Shaping a minibinder for a cyclic nucleotide-binding domain

A phenylalanine on one strand of the target was met by a whole row of binder side chains. It belonged to a cyclic nucleotide-binding domain-containing protein from a Deltaproteobacteria bacterium, at a site made mostly of strands and a long helix.

Target sequence: MRSAAARKQPEAAGQYDAAVERRVEYLRSVSLFDEIAADHDALYYFASIMEDRAYEPGVDILTEGSASSEMFILMTGTASVFKKTPEGDAFRVAILKSEAHAFFGEGGLIHDEVKTATITSDTACHCLVLSRKAFQDFGDRHPEWALPFYRRIAASVLTRLRKANDDMMVLYKALVSEIRGH

The starting binder had 73 residues and three helices: SKRRRLMRVLMRALIQLILIVAGGPEYGGASSREVLEEIIEKLSEAIKEADDDPELQRALKALRRIVRRYRAR

Folding the sequences together gives this model.
Amino acid sequence: MRSAAARKQPEAAGQYDAAVERRVEYLRSVSLFDEIAADHDALYYFASIMEDRAYEPGVDILTEGSASSEMFILMTGTASVFKKTPEGDAFRVAILKSEAHAFFGEGGLIHDEVKTATITSDTACHCLVLSRKAFQDFGDRHPEWALPFYRRIAASVLTRLRKANDDMMVLYKALVSEIRGH
Amino acid sequence: SKRRRLMRVLMRALIQLILIVAGGPEYGGASSREVLEEIIEKLSEAIKEADDDPELQRALKALRRIVRRYRAR
Repeated sequence: MRSAAARKQPEAAGQYDAAVERRVEYLRSVSLFDEIAADHDALYYFASIMEDRAYEPGVDILTEGSASSEMFILMTGTASVFKKTPEGDAFRVAILKSEAHAFFGEGGLIHDEVKTATITSDTACHCLVLSRKAFQDFGDRHPEWALPFYRRIAASVLTRLRKANDDMMVLYKALVSEIRGH
Repeated sequence: SKRRRLMRVLMRALIQLILIVAGGPEYGGASSREVLEEIIEKLSEAIKEADDDPELQRALKALRRIVRRYRAR
């Protein structure tokens, strides 16, 4: 039998939850959190507002053409990124591994976006999921932590856009070389 | 036929490379390296099978060079 008065301990439940601390350790290595990685309170708060989702092998985590307002961080497992031609043929274009601290769907934190790829679990996968609603509520309470996170999202997108432009030039040069140089 | 099958290997590898290049901005921590290695392996096997078709073999080799150059980045 427990005293009801002695069970009011919200700080203990929030401060030392071992499951949340395991998320914190993982988040330190995810590049979106680089600017707050040294701030345990910020990471703990971020980790505490995320949800766990589990996926069996061979399941679509995200589907091309759908809308989403959630970001996903791959905690365990491996998933494949597929894109379709207009004729409906699907091709694997990338692999997401938890060892690489992969994340996807972060644009959904800003606005609804139509997904341009399907992400399918290759193994059993466990994801941390952050909704736009939870992130907005967090940003209202802690704009000092949310602003660096928005900055990292922007920097990540710009870096990848530059890489895509550079890669198109590499492909162009390779094609010209085959035409001219045999 | 063998020629038709090998032409399909060539076309699918080209389409896959284009989709890899076009998809780059969307995923953090993603890698296409293993996928590109698989493409190179498929092209290498097709090159061996195309010994009796020099024109097709040259096309397969050209695409493999392009994929290797792209992977090296």

The binder's first helix lay against that phenylalanine, Phe91. The following loop and second helix ran along the target's strands, and the third helix met its long helix. All structures here, and every gain, loss or tie, were computed rather than measured. Each trial changed the baseline, the best design up to that point.

Trial 1 was I18L/V21A. Binder Ile18 had no stable contact, and Val21 rested on target Asp167 and Met168. The calculation favored the pair, which became the baseline. Both new residues grazed target Leu171, and binder Ala30 gained contact with target Leu96. The smaller alanine may have let the binder settle more comfortably.

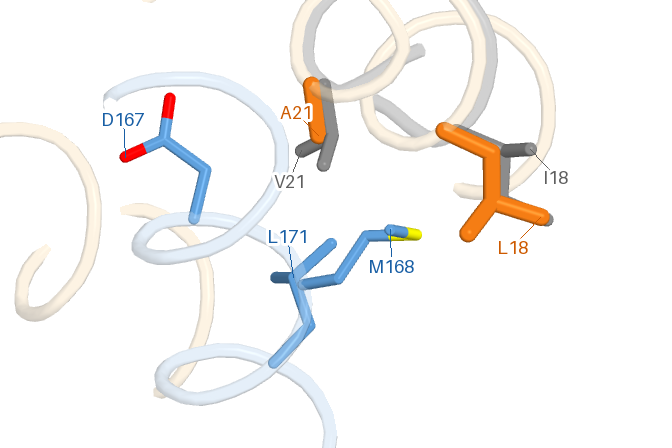
I18L/V21A beside target Asp167, Met168 and Leu171, with old side chains gray, new ones orange and target residues blue. The close-ups each come from a single predicted structure, whose polar contacts are dashed; the text counts only contacts that most of the models share.

In trial 2, G23V/Y70F replaced Gly23, whose backbone hydrogen-bonded to target Lys83, and Tyr70, which hydrogen-bonded to target Asp167. The modelled interaction was about the same, so the baseline stayed. Val23 met target Lys83 and Val93, and Phe70 met target Asp167 and Leu171. Added packing perhaps offset the lost hydrogen bonds.

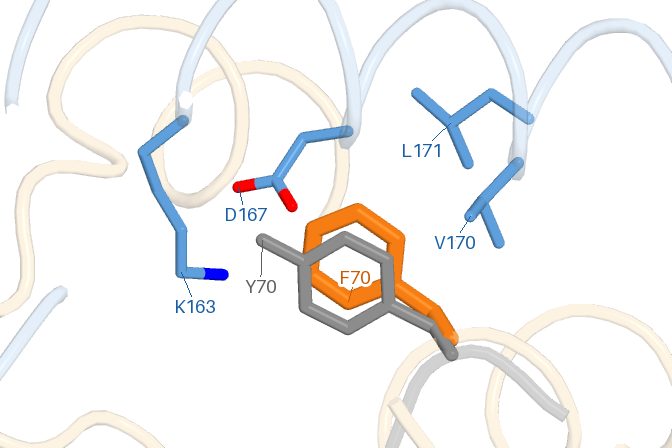
Y70F beside target Asp167 and Leu171.

Trial 3, G23E/Y27I, changed the same glycine along with Tyr27, which lay against target Val81 and Ala117. The modelled interaction got weaker. Glu23 formed a salt bridge with target Lys83, but Ile27 only brushed target Leu96 and Phe103. Losing the aromatic ring probably outweighed the new charge pair.

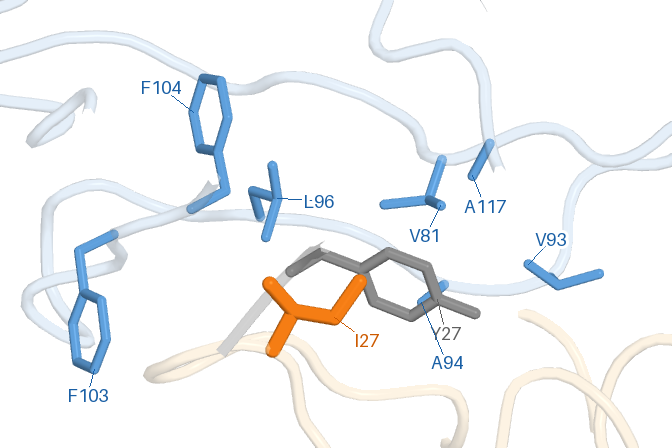
Y27I among target Val81, Leu96, Phe103 and Ala117.

Trial 4, G23I/E26Q, changed the glycine together with Glu26, a hydrogen-bond partner of target Gly105 and Thr116. The modelled interaction got stronger, and both changes were kept. Ile23 packed against target Lys83 and Val93, Gln26 made only light contact, and binder Arg12 gained a salt bridge to target Asp89. Covering the strands with a hydrophobic side chain may have helped, though neither change was tested alone.

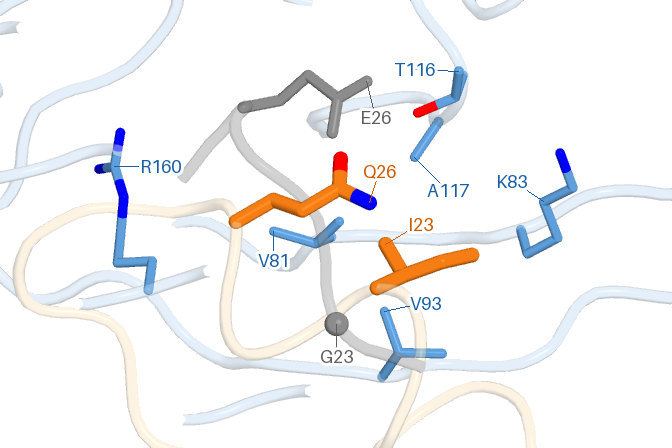
G23I/E26Q near target Lys83, Val93 and Thr116, with the old binder laid onto the new pose.

Trial 5 was I20Y/R65N. Ile20 sat on target Val93, and Arg65 made a salt bridge with target Glu178. The calculation strongly disfavored the pair. Tyr20 still reached the valine, but Asn65 hardly met the glutamate, and binder Ser32 lost its hydrogen bond to the valine's backbone. Either the lost charge or the bulkier ring could have been responsible.

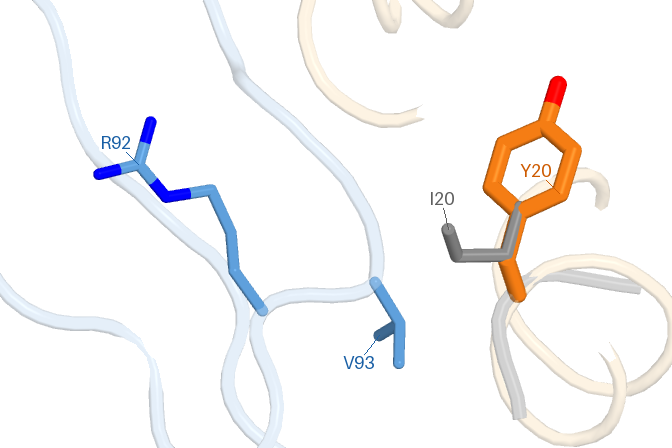
I20Y beside target Arg92 and Val93.

Trial 6, M11T/S31D, replaced Met11, which had no lasting contact, and Ser31, which bonded backbone to backbone with target Ile95. The calculation was indifferent, and neither change was kept. Thr11 found no partner and Asp31 preserved the bond, which needs no side-chain atoms.

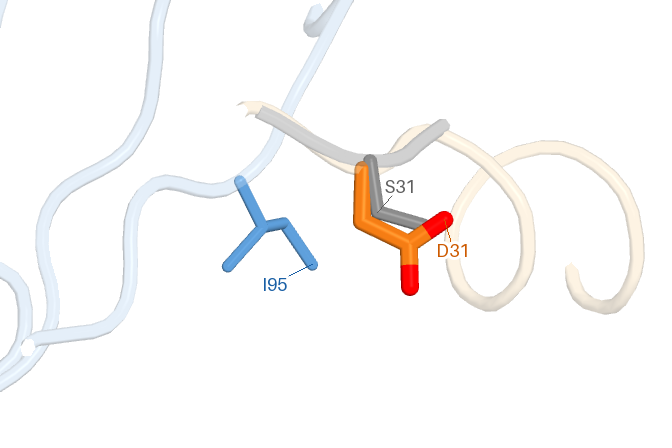
S31D beside target Ile95.

In trial 7, R33K/R69K exchanged Arg33, without a steady partner, and Arg69, which leaned on target Ala174. The modelled interaction held about level, and the baseline stood. Lys33 remained free while Lys69 grazed target Ser177. Both changes preserved charge, which may be why little happened.

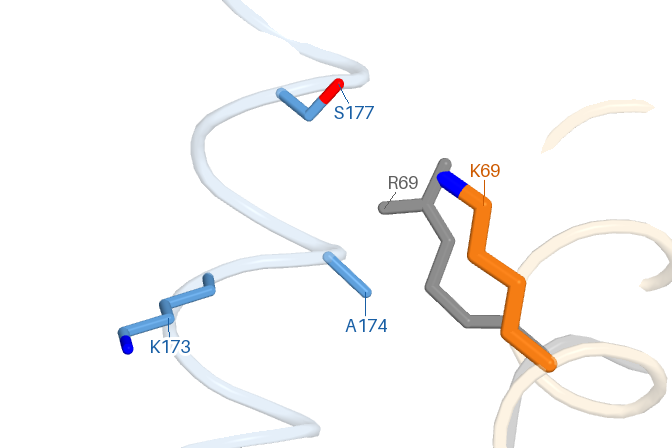
R69K near target Ala174 and Ser177.

Trial 8 combined G24A/G28P/R69K. Gly24 brushed target Val93 and Ala94, Gly28 shared a backbone hydrogen bond with target Phe103, and Arg69 touched target Ala174. The calculation favored the set, making it the baseline. Pro28 gave up the hydrogen bond but packed against target Phe103 and Arg160, while Ala24 and Lys69 kept the earlier contacts. Replacing two flexible glycines plausibly steadied this stretch, although the credit cannot be divided.

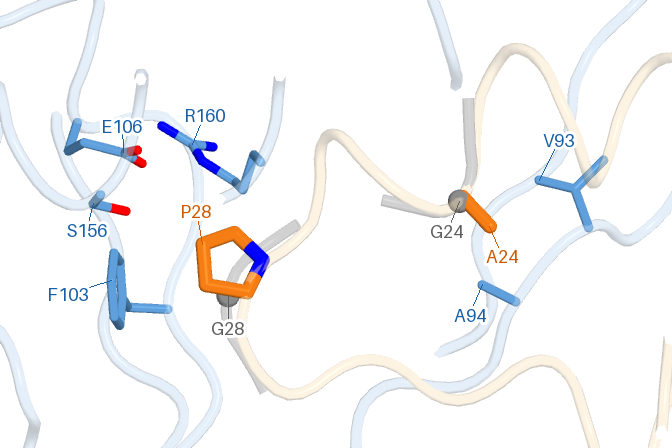
G24A/G28P near target Val93, Ala94, Phe103 and Arg160.

Trial 9 was I20D/G29M/K69Y. Ile20 and Lys69 rested on target Val93 and Ala174 respectively, and Gly29 skimmed target Ile95, Lys97, Ala100 and Ala102. The modelled interaction got much weaker. Met29 packed against the last two and Tyr69 kept its neighbor, but Asp20 nearly lost the valine. Placing a charge against that hydrophobic surface was a likely cost.

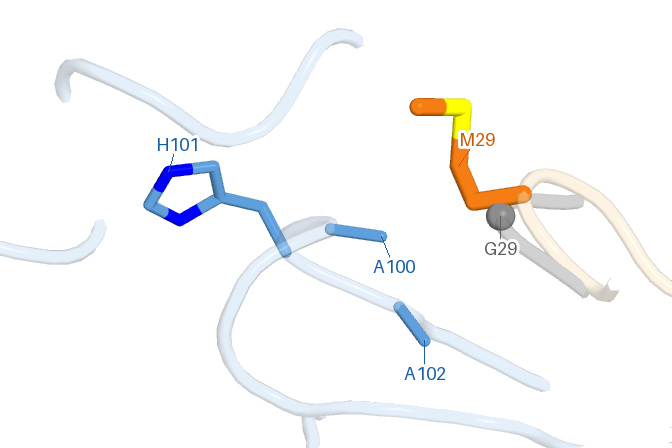
G29M beside target Ala100, His101 and Ala102.

Trial 10 made I23L/P25L/Q26S. Ile23 covered target Lys83 and Val93, Pro25 touched target Ala164, and Gln26 hydrogen-bonded to target Thr116 and Arg160. This set was disfavored by the calculation. Leu25 added contact with target Lys163, but Leu23 lost the valine and Ser26 lost the threonine, losses that may have mattered more.

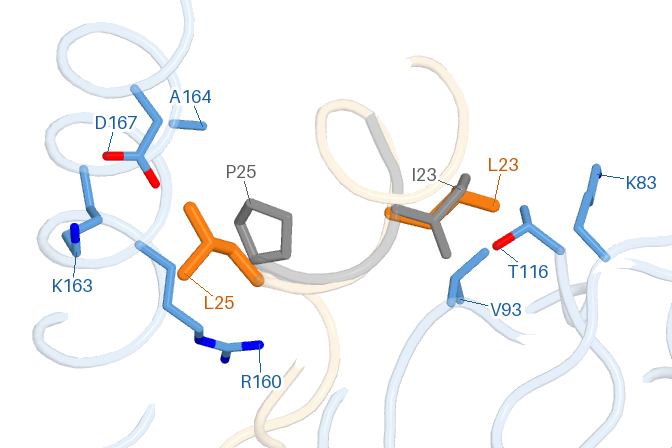
I23L/P25L near target Lys83, Val93, Lys163 and Ala164.

Trial 11, R12E/Q16V, changed two residues lying on target Phe91. Arg12 also paired with target Asp89, and Gln16 bonded to the backbone of target Arg92. The modelled interaction weakened. Both replacements still touched the ring, but both polar links vanished, suggesting that packing alone could not replace them. Glu12 may also have repelled the aspartate.

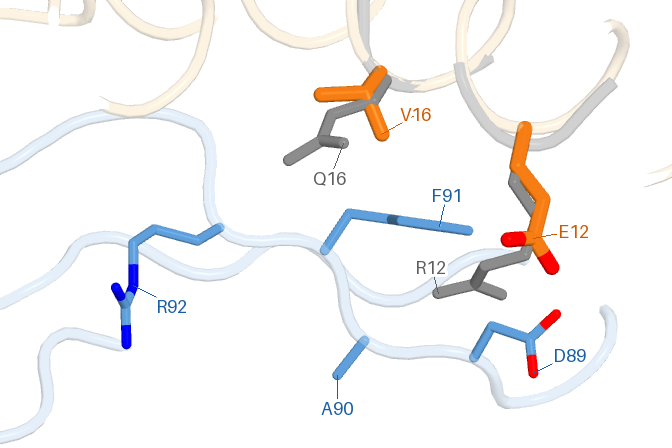
R12E/Q16V beside target Asp89, Phe91 and Arg92.

In trial 12, L17F/K69L replaced Leu17, on target Leu171, and Lys69, on target Ala174. The calculation disfavored the result. Phe17 kept the same partner, while Leu69 only skimmed target Val170 and Ala174. These small contact differences offered no clear explanation.

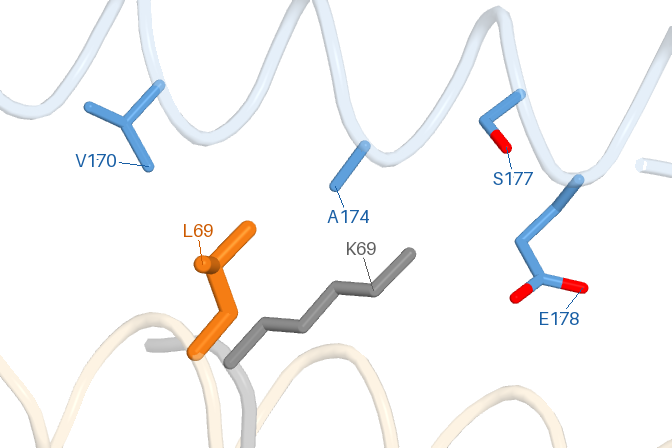
K69L near target Val170 and Ala174.

Trial 13 was I23T/E38K. Ile23 spanned target Lys83 and Val93, whereas Glu38 had no stable contact. The modelled interaction became weaker. Thr23 held only the valine, Lys38 found no partner, and binder Arg12 lost its salt bridge. Threonine, smaller and more polar, probably covered the patch less well, though the charge reversal could have contributed.

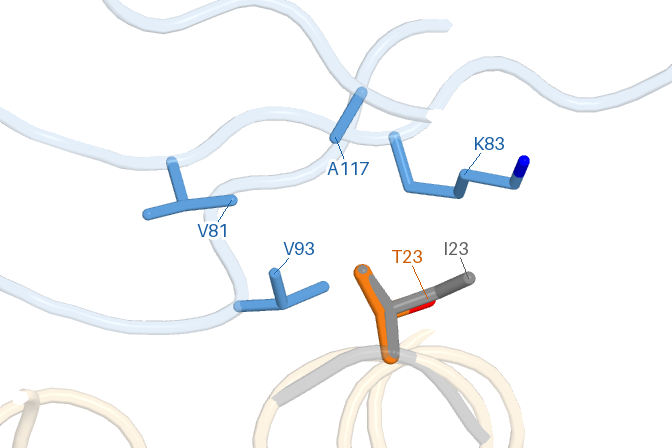
I23T beside target Lys83 and Val93.

Trial 14, L18W/A21F/A62N, faced the target's long helix, where binder Leu18 grazed Leu171, binder Ala21 touched Met168 and binder Ala62 touched Glu178. The changes were disfavored by the calculation. Both new rings reached target Met168, but Asn62 made no steady contact, and binder Leu17, Lys69 and Tyr70 lost packing. The added bulk may have nudged the helices apart.

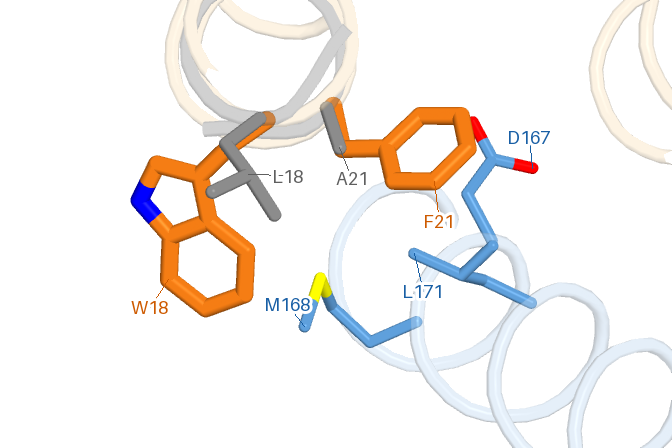
L18W/A21F beside target Asp167, Met168 and Leu171.

Trial 15 was Y27S/P28W. Tyr27 nestled among target Val81, Phe104 and Ile119, and Pro28 lay against target Phe103 and Arg160. The modelled interaction got far weaker. Trp28 kept the Phe103 contact and hydrogen-bonded to the target's Ser31, but binder Ser27 merely brushed target Arg160. Vacating the tyrosine's hydrophobic niche was a likely cause.

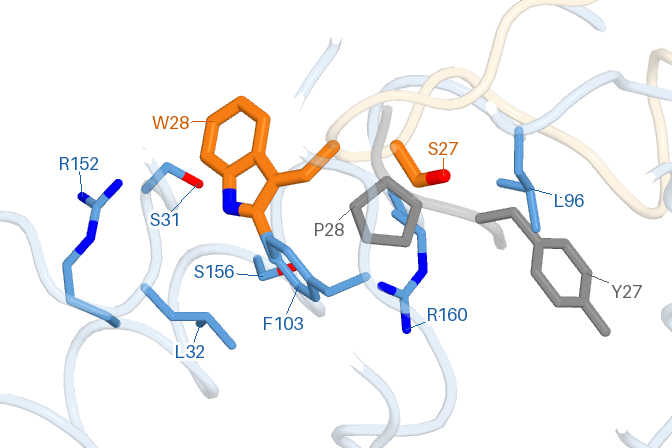
Y27S/P28W near target Ser31, Phe103 and Arg160.

Trial 16, Y27S/V35R, changed that tyrosine along with Val35, which rested on target Arg92 and Ile95. The calculation heavily disfavored the pair. The binder could not be placed reliably, so its new contacts were unknown. Losing the ring and bringing two arginines together could both have hurt.

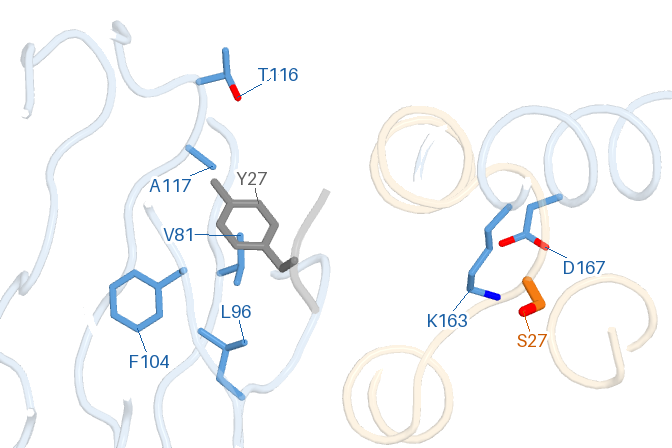
Y27S near target Val81 and Phe104, with the variant laid onto the earlier design's pose.

The best design was the one from trial 8, carrying I18L/V21A/G23I/G24A/E26Q/G28P/R69K. Its modelled interaction was far stronger than that of the starting binder, and its interface was predicted with confidence.

Final sequence: SKRRRLMRVLMRALIQLLLIAAIAPQYPGASSREVLEEIIEKLSEAIKEADDDPELQRALKALRRIVRKYRAR

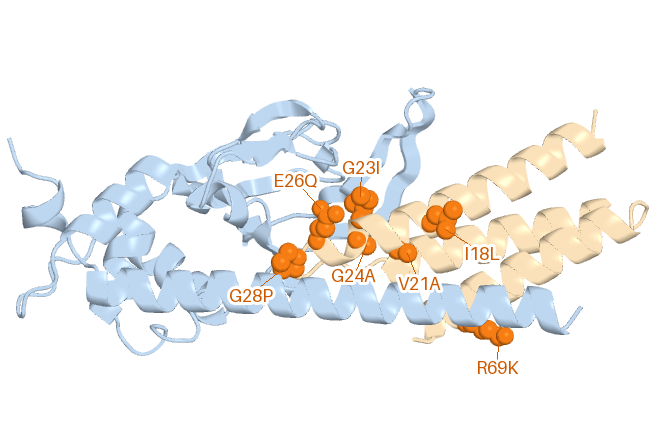
The final complex, with the target pale blue, the binder pale orange and side chains that differ from the start as orange spheres.

Against the target's strands, the predictions favored hydrophobic side chains of suitable shape: binder Tyr27 among target Val81, Phe104 and Ile119, and isoleucines at binder positions 20 and 23 over target Val93. Alanine at 24 and proline at 28 were favored as part of a set replacing glycines. Around target Phe91, the preferred residues both packed and made polar links, as binder Arg12 and Gln16 did. Along the long helix, the predictions favored small residues at binder positions 21 and 62, with binder Arg65 opposite target Glu178.

Because changes always came in groups, the lessons for single positions remain inferences. With that caution, the predictions argued against removing the ring at binder position 27, putting a charge or a large ring at 20, giving up the salt bridges at 12 and 65, and crowding the long helix with aromatics at 18 and 21.